Mutating a minibinder against an archaeal bifunctional nuclease family protein

Target, an archaeal bifunctional nuclease family protein: MSFIEVEIYEVGRTGDGAIILLQGVDDMTEKVLPILCSPMQGGSIKMGMSQLENSRPHSHDLFVEIMNELGCALDKVLVTEMQDSVYYAELHLSRYTSDSSENLVLDARPSDSIAIAARVRSPIYVDEGLMETRGVSPSSFKKKE

Starting minibinder: RKKKFDKEAYKKEFIAALDAAPEEDLLTVLLKFMLGFISQVQDNYDYNGDGDGALTEEEQVAFLRELFALYLAEVAKR

In silico complex, binder last:
């Protein structure tokens, strides 16, 4: 299984929800992978992307704060193969203590993982096969304007 | 169907998981339960957003701090 590095191309609204568009950083195909999420999740991802300071911490902000306090760093997020329209993500963390280091892998929804990755500027990767099979043209989503 | 998130049941599960885990796994238990809470609360209440029984962002942050405090207390016992 091979992965490609992606960036958040756009986070848009879809009526009752939101959509995250991920695009390969060196992608010759110009495809985006669409991931559906809730409006609150989309809003949190936009906050992470914009780097605008807000006056109150979001739950994702607190997760990052506690992760850092405990000596954890997010090394990467992997968005894994979808089964029956269910995407999975893995948060790959390194934990450092005074005497040791270790790796942790946590399963999470892509939306939560991306929200955290945006805040700490961790690289995000998508299964290459998933991009090939589920990727679509970005022009499919330009009707917003 | 709008079900309120049961904070006390979730805390009981978290405490039981901390009690059962070896010291080297306590961090993983904490982070898994924090992510699980974030996911469940947003799934269960985000769709409507009218505030009827839903946790506000401030309440969500406060609950995550409760989980962290319980984790720290368990670490201190060990």
């Amino acid at each position: 299984m091979s992965f490609i590095e992606v960036e958040i191309y756009e986070v848009g609204r879809t009526g009752d929800g939101a959509i995250i568009l991920l695009q390969g950083v060196d992608d010759m195909t110009e495809k985006v992978l669409p991931i559906l999420c809730s409006p609150m999740q989309g809003g949190s991802i936009k906050m992470g992307m914009s780097q605008l300071e807000n006056s109150r911490p979001h739950s994702h902000d607190l997760f990052v704060e506690i992760m850092n306090e405990l000596g954890c760093a997010l090394d990467k997020v992997l968005v894994t193969e979808m089964q029956d329209s269910v995407y999975y993500a893995e948060l790959h963390l390194s934990r450092y203590t005074s005497d040791s280091s270790e790796n942790l892998v946590l399963d999470a929804r892509p939306s939560d993982s991306i929200a955290i990755a945006a805040r700490v500027r961790s690289p995000i990767y998508v299964d290459e096969g998933l991009m090939e099979t589920r990727g679509v043209s970005p022009s499919s989503f330009k009707k917003k304007e | 169907r709008k079900k309120k998130f049961d904070k006390e049941a979730y805390k009981k599960e978290f405490i039981a998981a901390l009690d059962a885990a070896p010291e080297e796994d306590l961090l993983t238990v904490l982070l898994k339960f924090m992510l699980g809470f974030i996911s469940q609360v947003q799934d269960n209440y985000d769709y409507n957003g009218d505030g009827d029984g839903a946790l506000t962002e401030e309440e969500q942050v406060a609950f995550l701090r409760e989980l962290f405090a319980l984790y720290l207390a368990e670490v201190a016992k060990r």

All structures and binding effects described here were computed, and none has been tested experimentally.

1. The first trial paired S39L with Y71R, and predicted affinity fell sharply. In the binder's second helix, S39 had hydrogen-bonded to target R109, which leucine could only lean against. In its third helix, Y71 had covered target L70, which arginine hardly reached. Either loss could have mattered, and the starting design remained the running best.

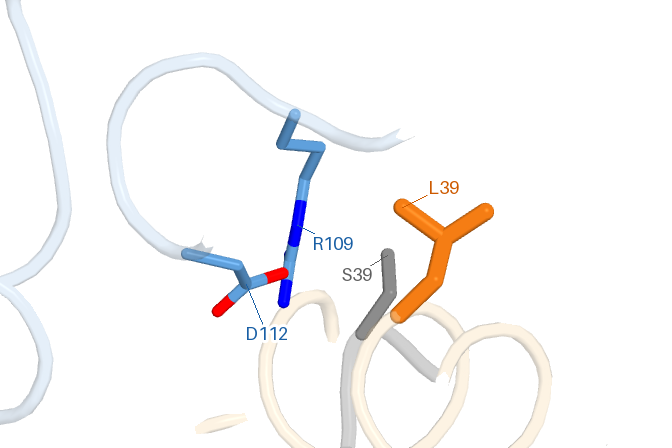
S39L beside target R109 and D112, with the old side chain gray, the new one orange and target residues blue. Here and below, any dashes link polar atoms that lie close in one sampled model; some don't hold up in repeat predictions, and the text doesn't count them.

2. Against the running best, L30Q and R65A were predicted to leave binding about the same. Binder position 30 only grazed target I66 and L70 with either side chain, while alanine gave up most of R65's contact with target L62. Both positions seemed peripheral, and neither mutation was kept.

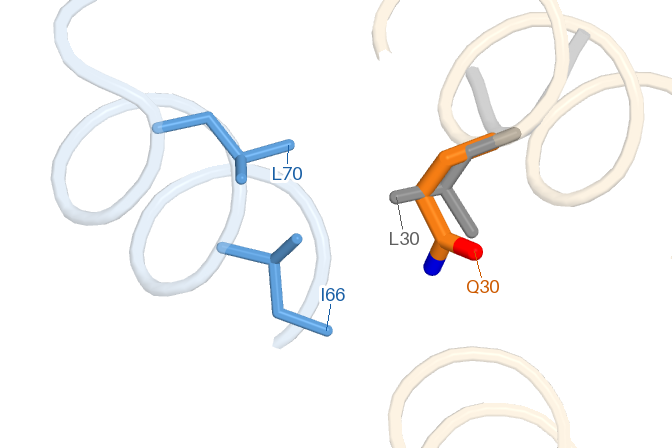
L30Q near target I66 and L70.

3. In the L27M, L31Q, E58D and L64V variant, modeled binding was much weaker. Binder positions 27, 31 and 64 lost hold of target L104, F63 and S59, respectively, while 58 stayed off the interface. Placing polar glutamine among hydrophobic residues was a plausible cost, though it was not tested alone.

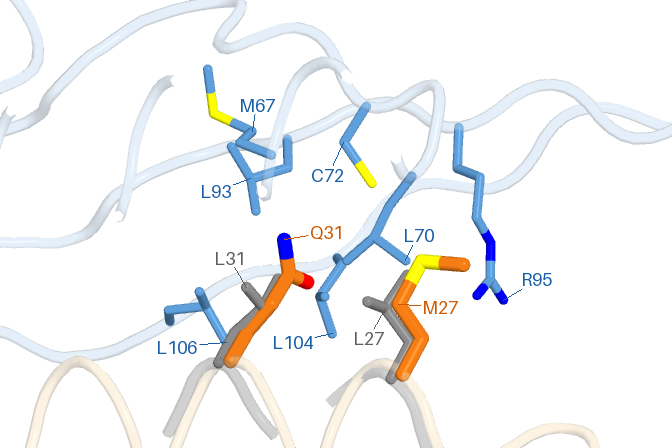
L31Q and L27M among target L70, C72, L104 and L106.

4. Grafting L35F and Y71E onto the running best greatly loosened its predicted grip. Phenylalanine kept L35's partners, target F63 and L106, and also reached L91, A108, D112 and I116. However, binder I38 lost target H60, and glutamate abandoned target L70. The ring may have crowded its site, or the missing tyrosine may have outweighed any gain.

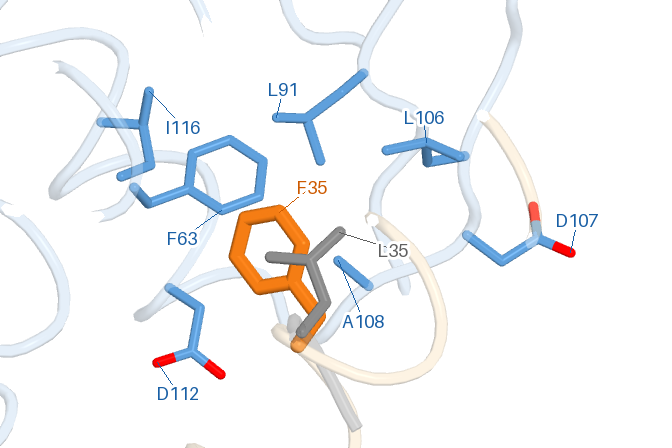
L35F with target F63, L91, L106, A108, D112 and I116.

5. Next came M34E, L35Q, E58F and F68V, and computed affinity dropped steeply. Binder position 34 lost target I66, 68 lost L70, and 35 traded F63 and L106 for A108 and a hydrogen bond to D112. Position 58 remained uninvolved. New polar contacts apparently could not replace so much hydrophobic packing.

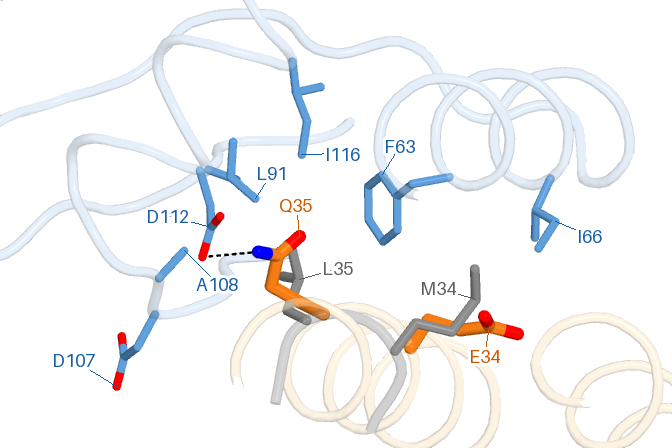
L35Q and M34E near target F63, I66, A108 and D112.

6. Together, S39A, D43H, Y47W and L64I were predicted to bind much like the running best and were not retained. The binder lost its S39 hydrogen bond and D43 salt bridge to target R109, suggesting that neither was essential. Isoleucine preserved L64's contacts with target S59 and L62, and tryptophan found no lasting partner.

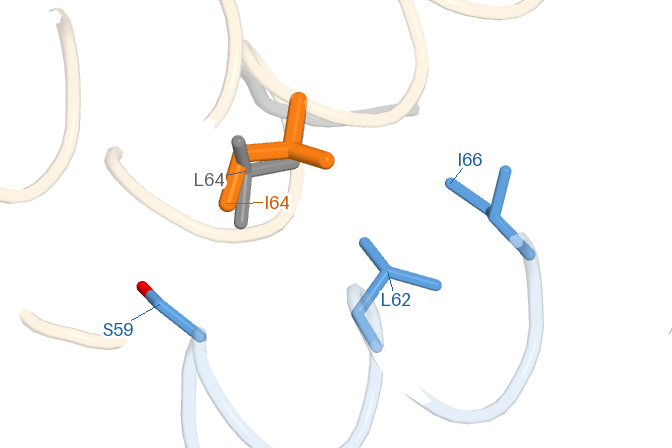
L64I against target S59 and L62.

7. With L31F and I38A, the modeled association was weaker. The larger ring at binder position 31 added target M67, C72 and L93, but nearby binder L27 lost target L70 and C72. Alanine surrendered most of I38's contact with target S59, H60 and F63. Bulk in one place seemingly did not compensate for a gap elsewhere.

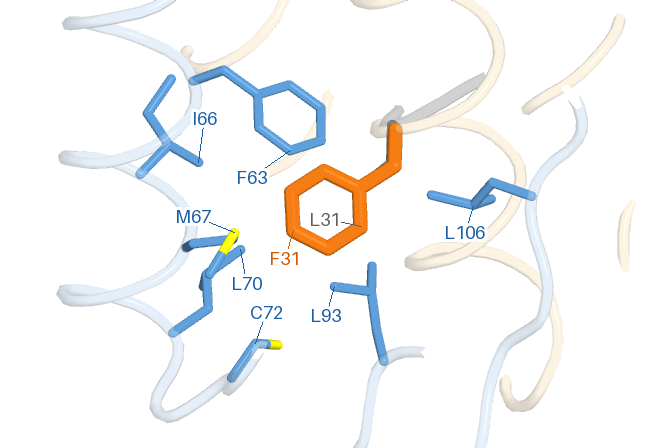
L31F among target F63, M67, C72, L93 and L106.

8. Introducing E24D, L30D, S39G and V61S substantially weakened the predicted hold, and the binder shifted on the target. Its D24 sat near target E102, where like charges would repel, D30 lost contact, and S61 let go of target P57 and L62. Glycine made backbone hydrogen bonds to target Q41 and R109, but may have destabilized its helix.

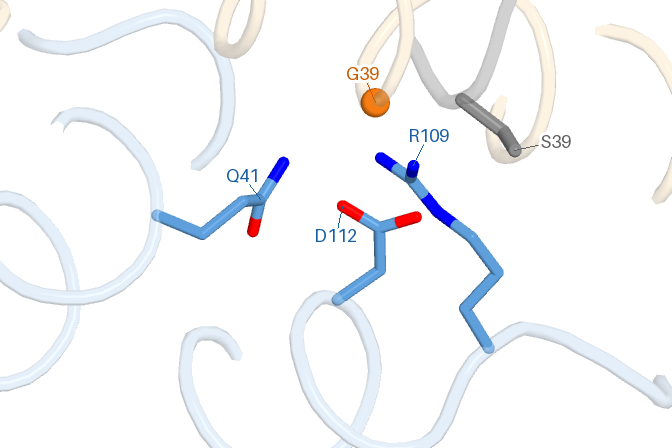
S39G near target Q41, R109 and D112.

9. This trial combined T28Q and Y47H, and predicted affinity held roughly steady. Binder T28 had only brushed target L104 and L106, whereas the longer glutamine rested on both and hydrogen-bonded to the backbone of target V105. Position 47 stayed unengaged. The added contacts brought no evident benefit, so the running best stood.

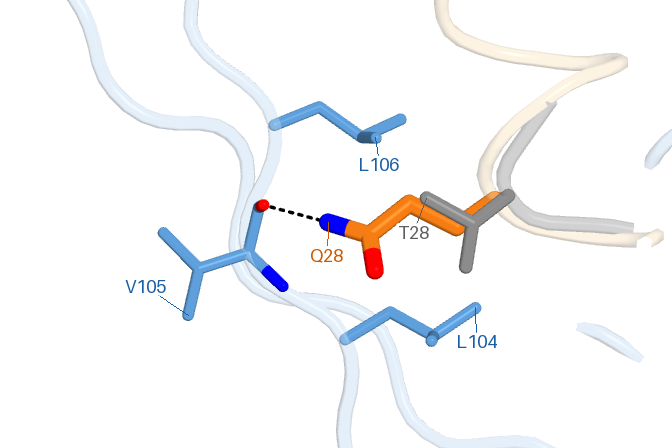
T28Q beside target L104, V105 and L106.

10. Compared with the running best, L27M and T28D made little difference to expected binding and were set aside. Methionine retained target L70, C72 and R95, while contact with target L104 passed to the aspartate. This tolerance suggested that L27M alone had not caused the drop in trial 3.

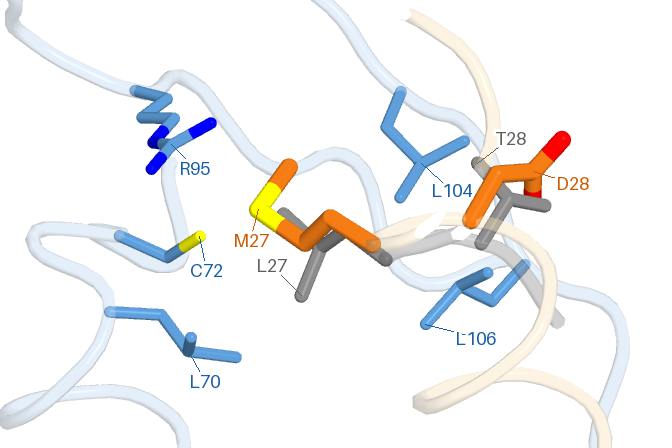
L27M and T28D near target L70, C72, R95 and L104.

11. In the T28W, M34F, D46V and F68N variant, computed binding was far weaker. Tryptophan spread across target C72, L93, R95, E102 and L104, and phenylalanine added target L62. Meanwhile, binder L27 lost target L104, L31 lost L106, position 68 lost L70, and position 46 lost its hydrogen bond to S38. The new rings may have displaced useful packing, though no mutation was isolated.

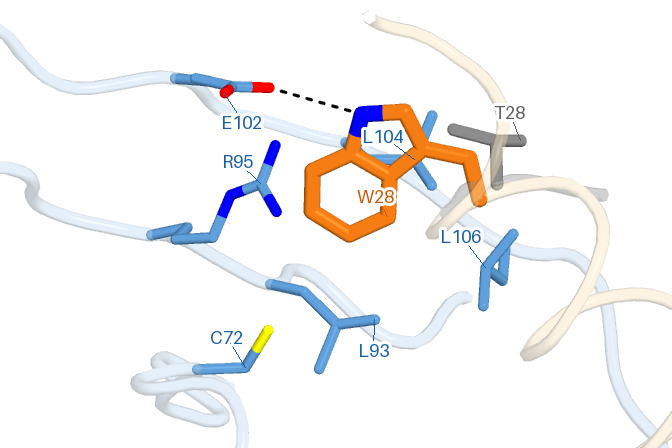
T28W against target C72, L93, R95, E102 and L104.

12. Adding L27D and M34R severely reduced the predicted grip. Aspartate formed a salt bridge with target R95 but left C72 and L104, and arginine hydrogen-bonded to the backbone of target L62. Binder F68 also lost target L70. Burying charges against this hydrophobic surface probably cost more than the new bonds returned.

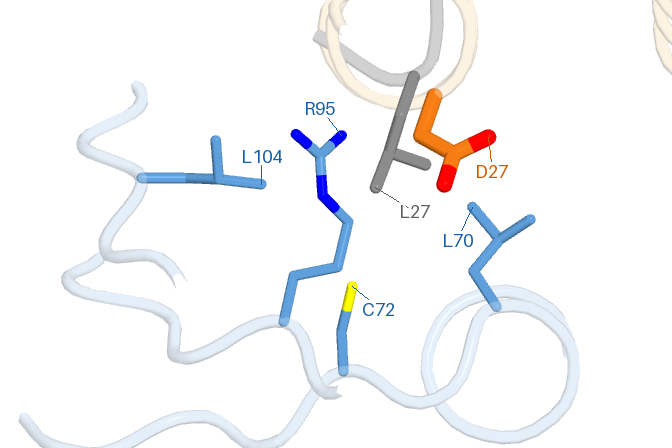
L27D near target L70, C72, R95 and L104.

13. The next set was L31I, L35F, Q42M and R65K, and modeled affinity fell a long way. Isoleucine added target L93 and lysine kept L62, but methionine could not preserve binder Q42's hydrogen bond to target Q41. Phenylalanine again reached deeper, this time losing target L106. Its recurrence after trial 4 raised suspicion of crowding without proving it.

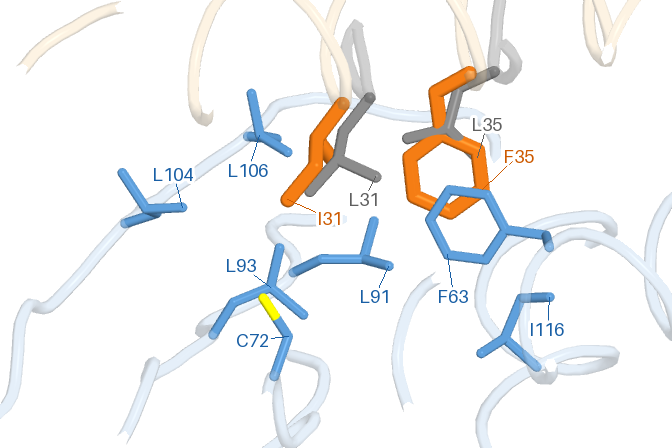
L35F and L31I among target F63, L91, L93, L106 and I116.

14. Against the running best, I38E and L64F were predicted to give a poorer binder. Glutamate hydrogen-bonded to target S59, but lost I38's packing with target H60 and F63 and approached the negatively charged target D112. Phenylalanine at binder position 64 picked up F63, apparently too little to offset the lost packing and likely repulsion.

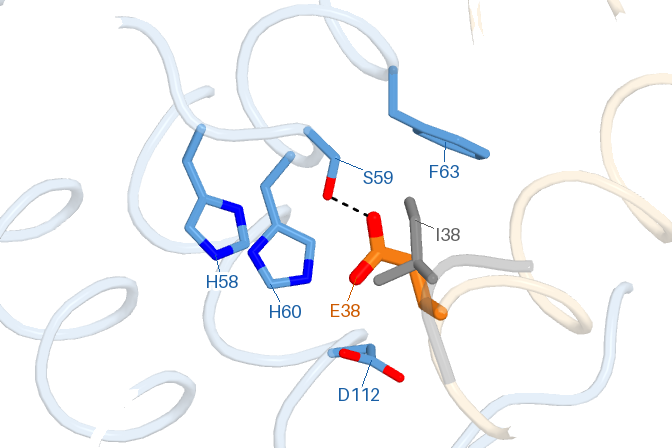
I38E near target S59, H60, F63 and D112.

15. With E57S and L64S, the binder was expected to hold less tightly. Its position 57 only skimmed the target before and after, whereas serine at 64 lost target S59 and kept just L62. Since isoleucine had been tolerated there, a sizeable hydrophobic side chain seemed useful.

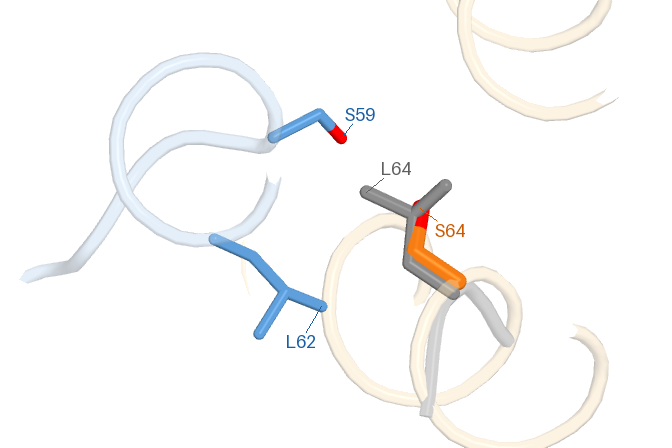
L64S beside target S59 and L62.

16. Grafting K32Q, S39A, Q42D and E58D onto the running best improved its predicted grip, and all four were carried forward. Binder K32 had merely grazed target L106, but glutamine hydrogen-bonded to the backbone of target D107. Binder D42 exchanged glutamine's hydrogen bond to target Q41 for one to S38 and a salt bridge with R109. Alanine still touched R109, position 58 remained uninvolved, and binder Y47 settled against target S38 and P39. Charge pairing plausibly helped, but the credit could not be divided.

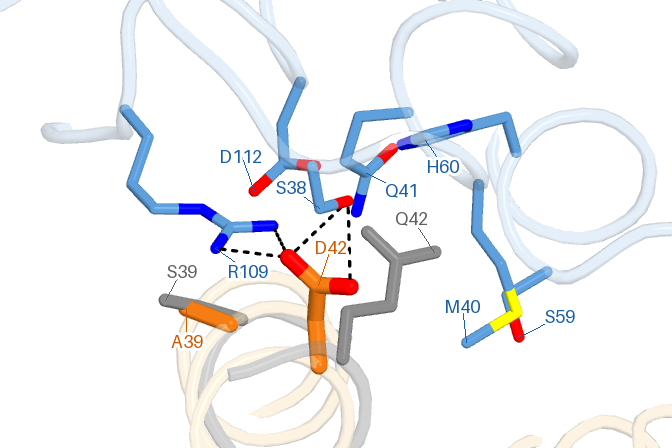
Q42D and S39A near target S38, Q41 and R109.

17. Q32H and Y47N followed, and predicted affinity stayed close to that of the new running best. Histidine lost the hydrogen bond to target D107, and asparagine withdrew from target S38, P39 and M40, although binder L27 regained target C72. Neither lost interaction appeared essential, and the mutations were not adopted.

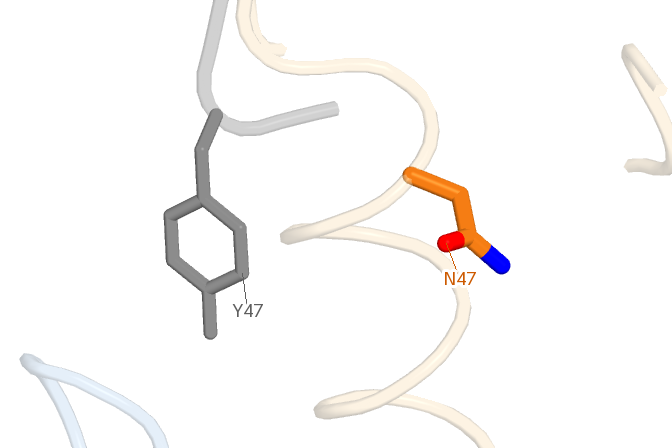
Y47N, with the old binder overlaid on the new pose and no target residue close enough to draw.

18. N44A and D52E were predicted to leave binding essentially unchanged. Neither binder position, in the second helix and the following loop, contacted the target consistently before or after, which fitted the outcome. The trial 16 design remained the running best.

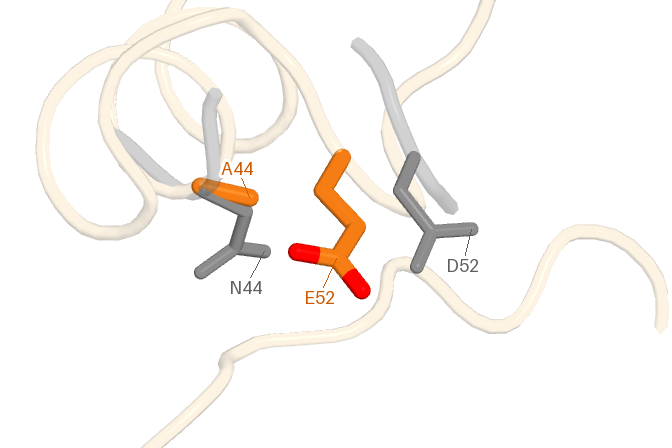
N44A and D52E, with no target residue close enough to draw.

19. In the D43E and D46M variant, modeled binding was stronger, and both mutations were kept. Binder D46 had no stable partner in the running best, whereas methionine lay against target S38 and P39, replacing binder Y47 there. Glutamate lost D43's salt bridge to target R109, but binder D42 still supplied one. Hydrophobic contact with the proline was a likely, though unisolated, source of the gain.

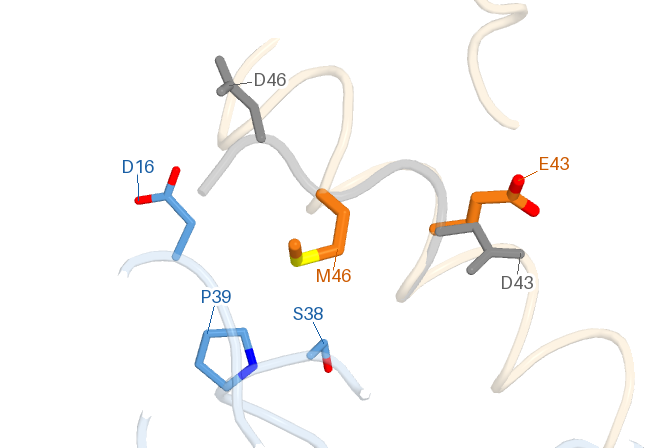
D46M and D43E near target D16, S38 and P39, with the old binder overlaid on the new pose.

The best design overall carried K32Q, S39A, Q42D, D43E, D46M and E58D. It was predicted to bind better than the start, with a confidently modeled interface.

Final minibinder: RKKKFDKEAYKKEFIAALDAAPEEDLLTVLLQFMLGFIAQVDENYMYNGDGDGALTEDEQVAFLRELFALYLAEVAKR

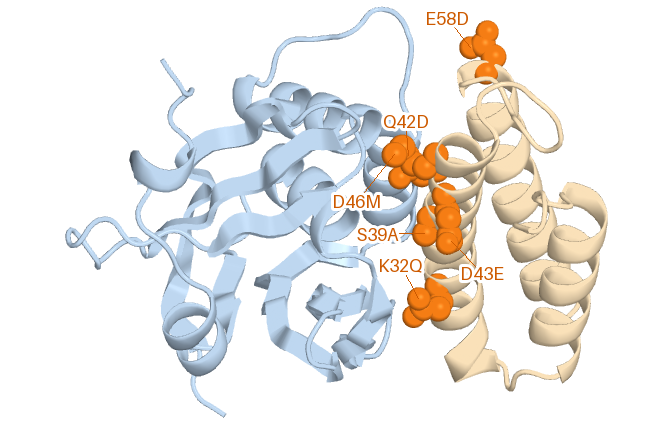
The final complex, with the target pale blue, the binder pale orange and side chains that differ from the start as orange spheres.

Overall, the predictions favored preserving a hydrophobic core. Binder L27, L31, M34, L35 and I38 covered the target surface around F63, I66, L70, L104 and L106, while binder V61, L64, F68 and Y71 ran from target P57 and L62 to L70. Similar aliphatic replacements were tolerated at 27 and 64. At the rim, the favored combination was a small alanine at binder position 39, aspartate at 42 facing target R109, and methionine at 46 against target P39. Glutamine at 32 offered a backbone hydrogen bond that appeared dispensable.

The predictions disfavored variants with charged or polar residues in the core, larger rings at binder positions 31 or 35, smaller side chains at 38, 61, 64 or 68, a charge replacing Y71, or acids near target E102 and D112. Because the mutations came in groups, these preferences were inferences, but they pointed toward keeping the core's fit and refining its edges.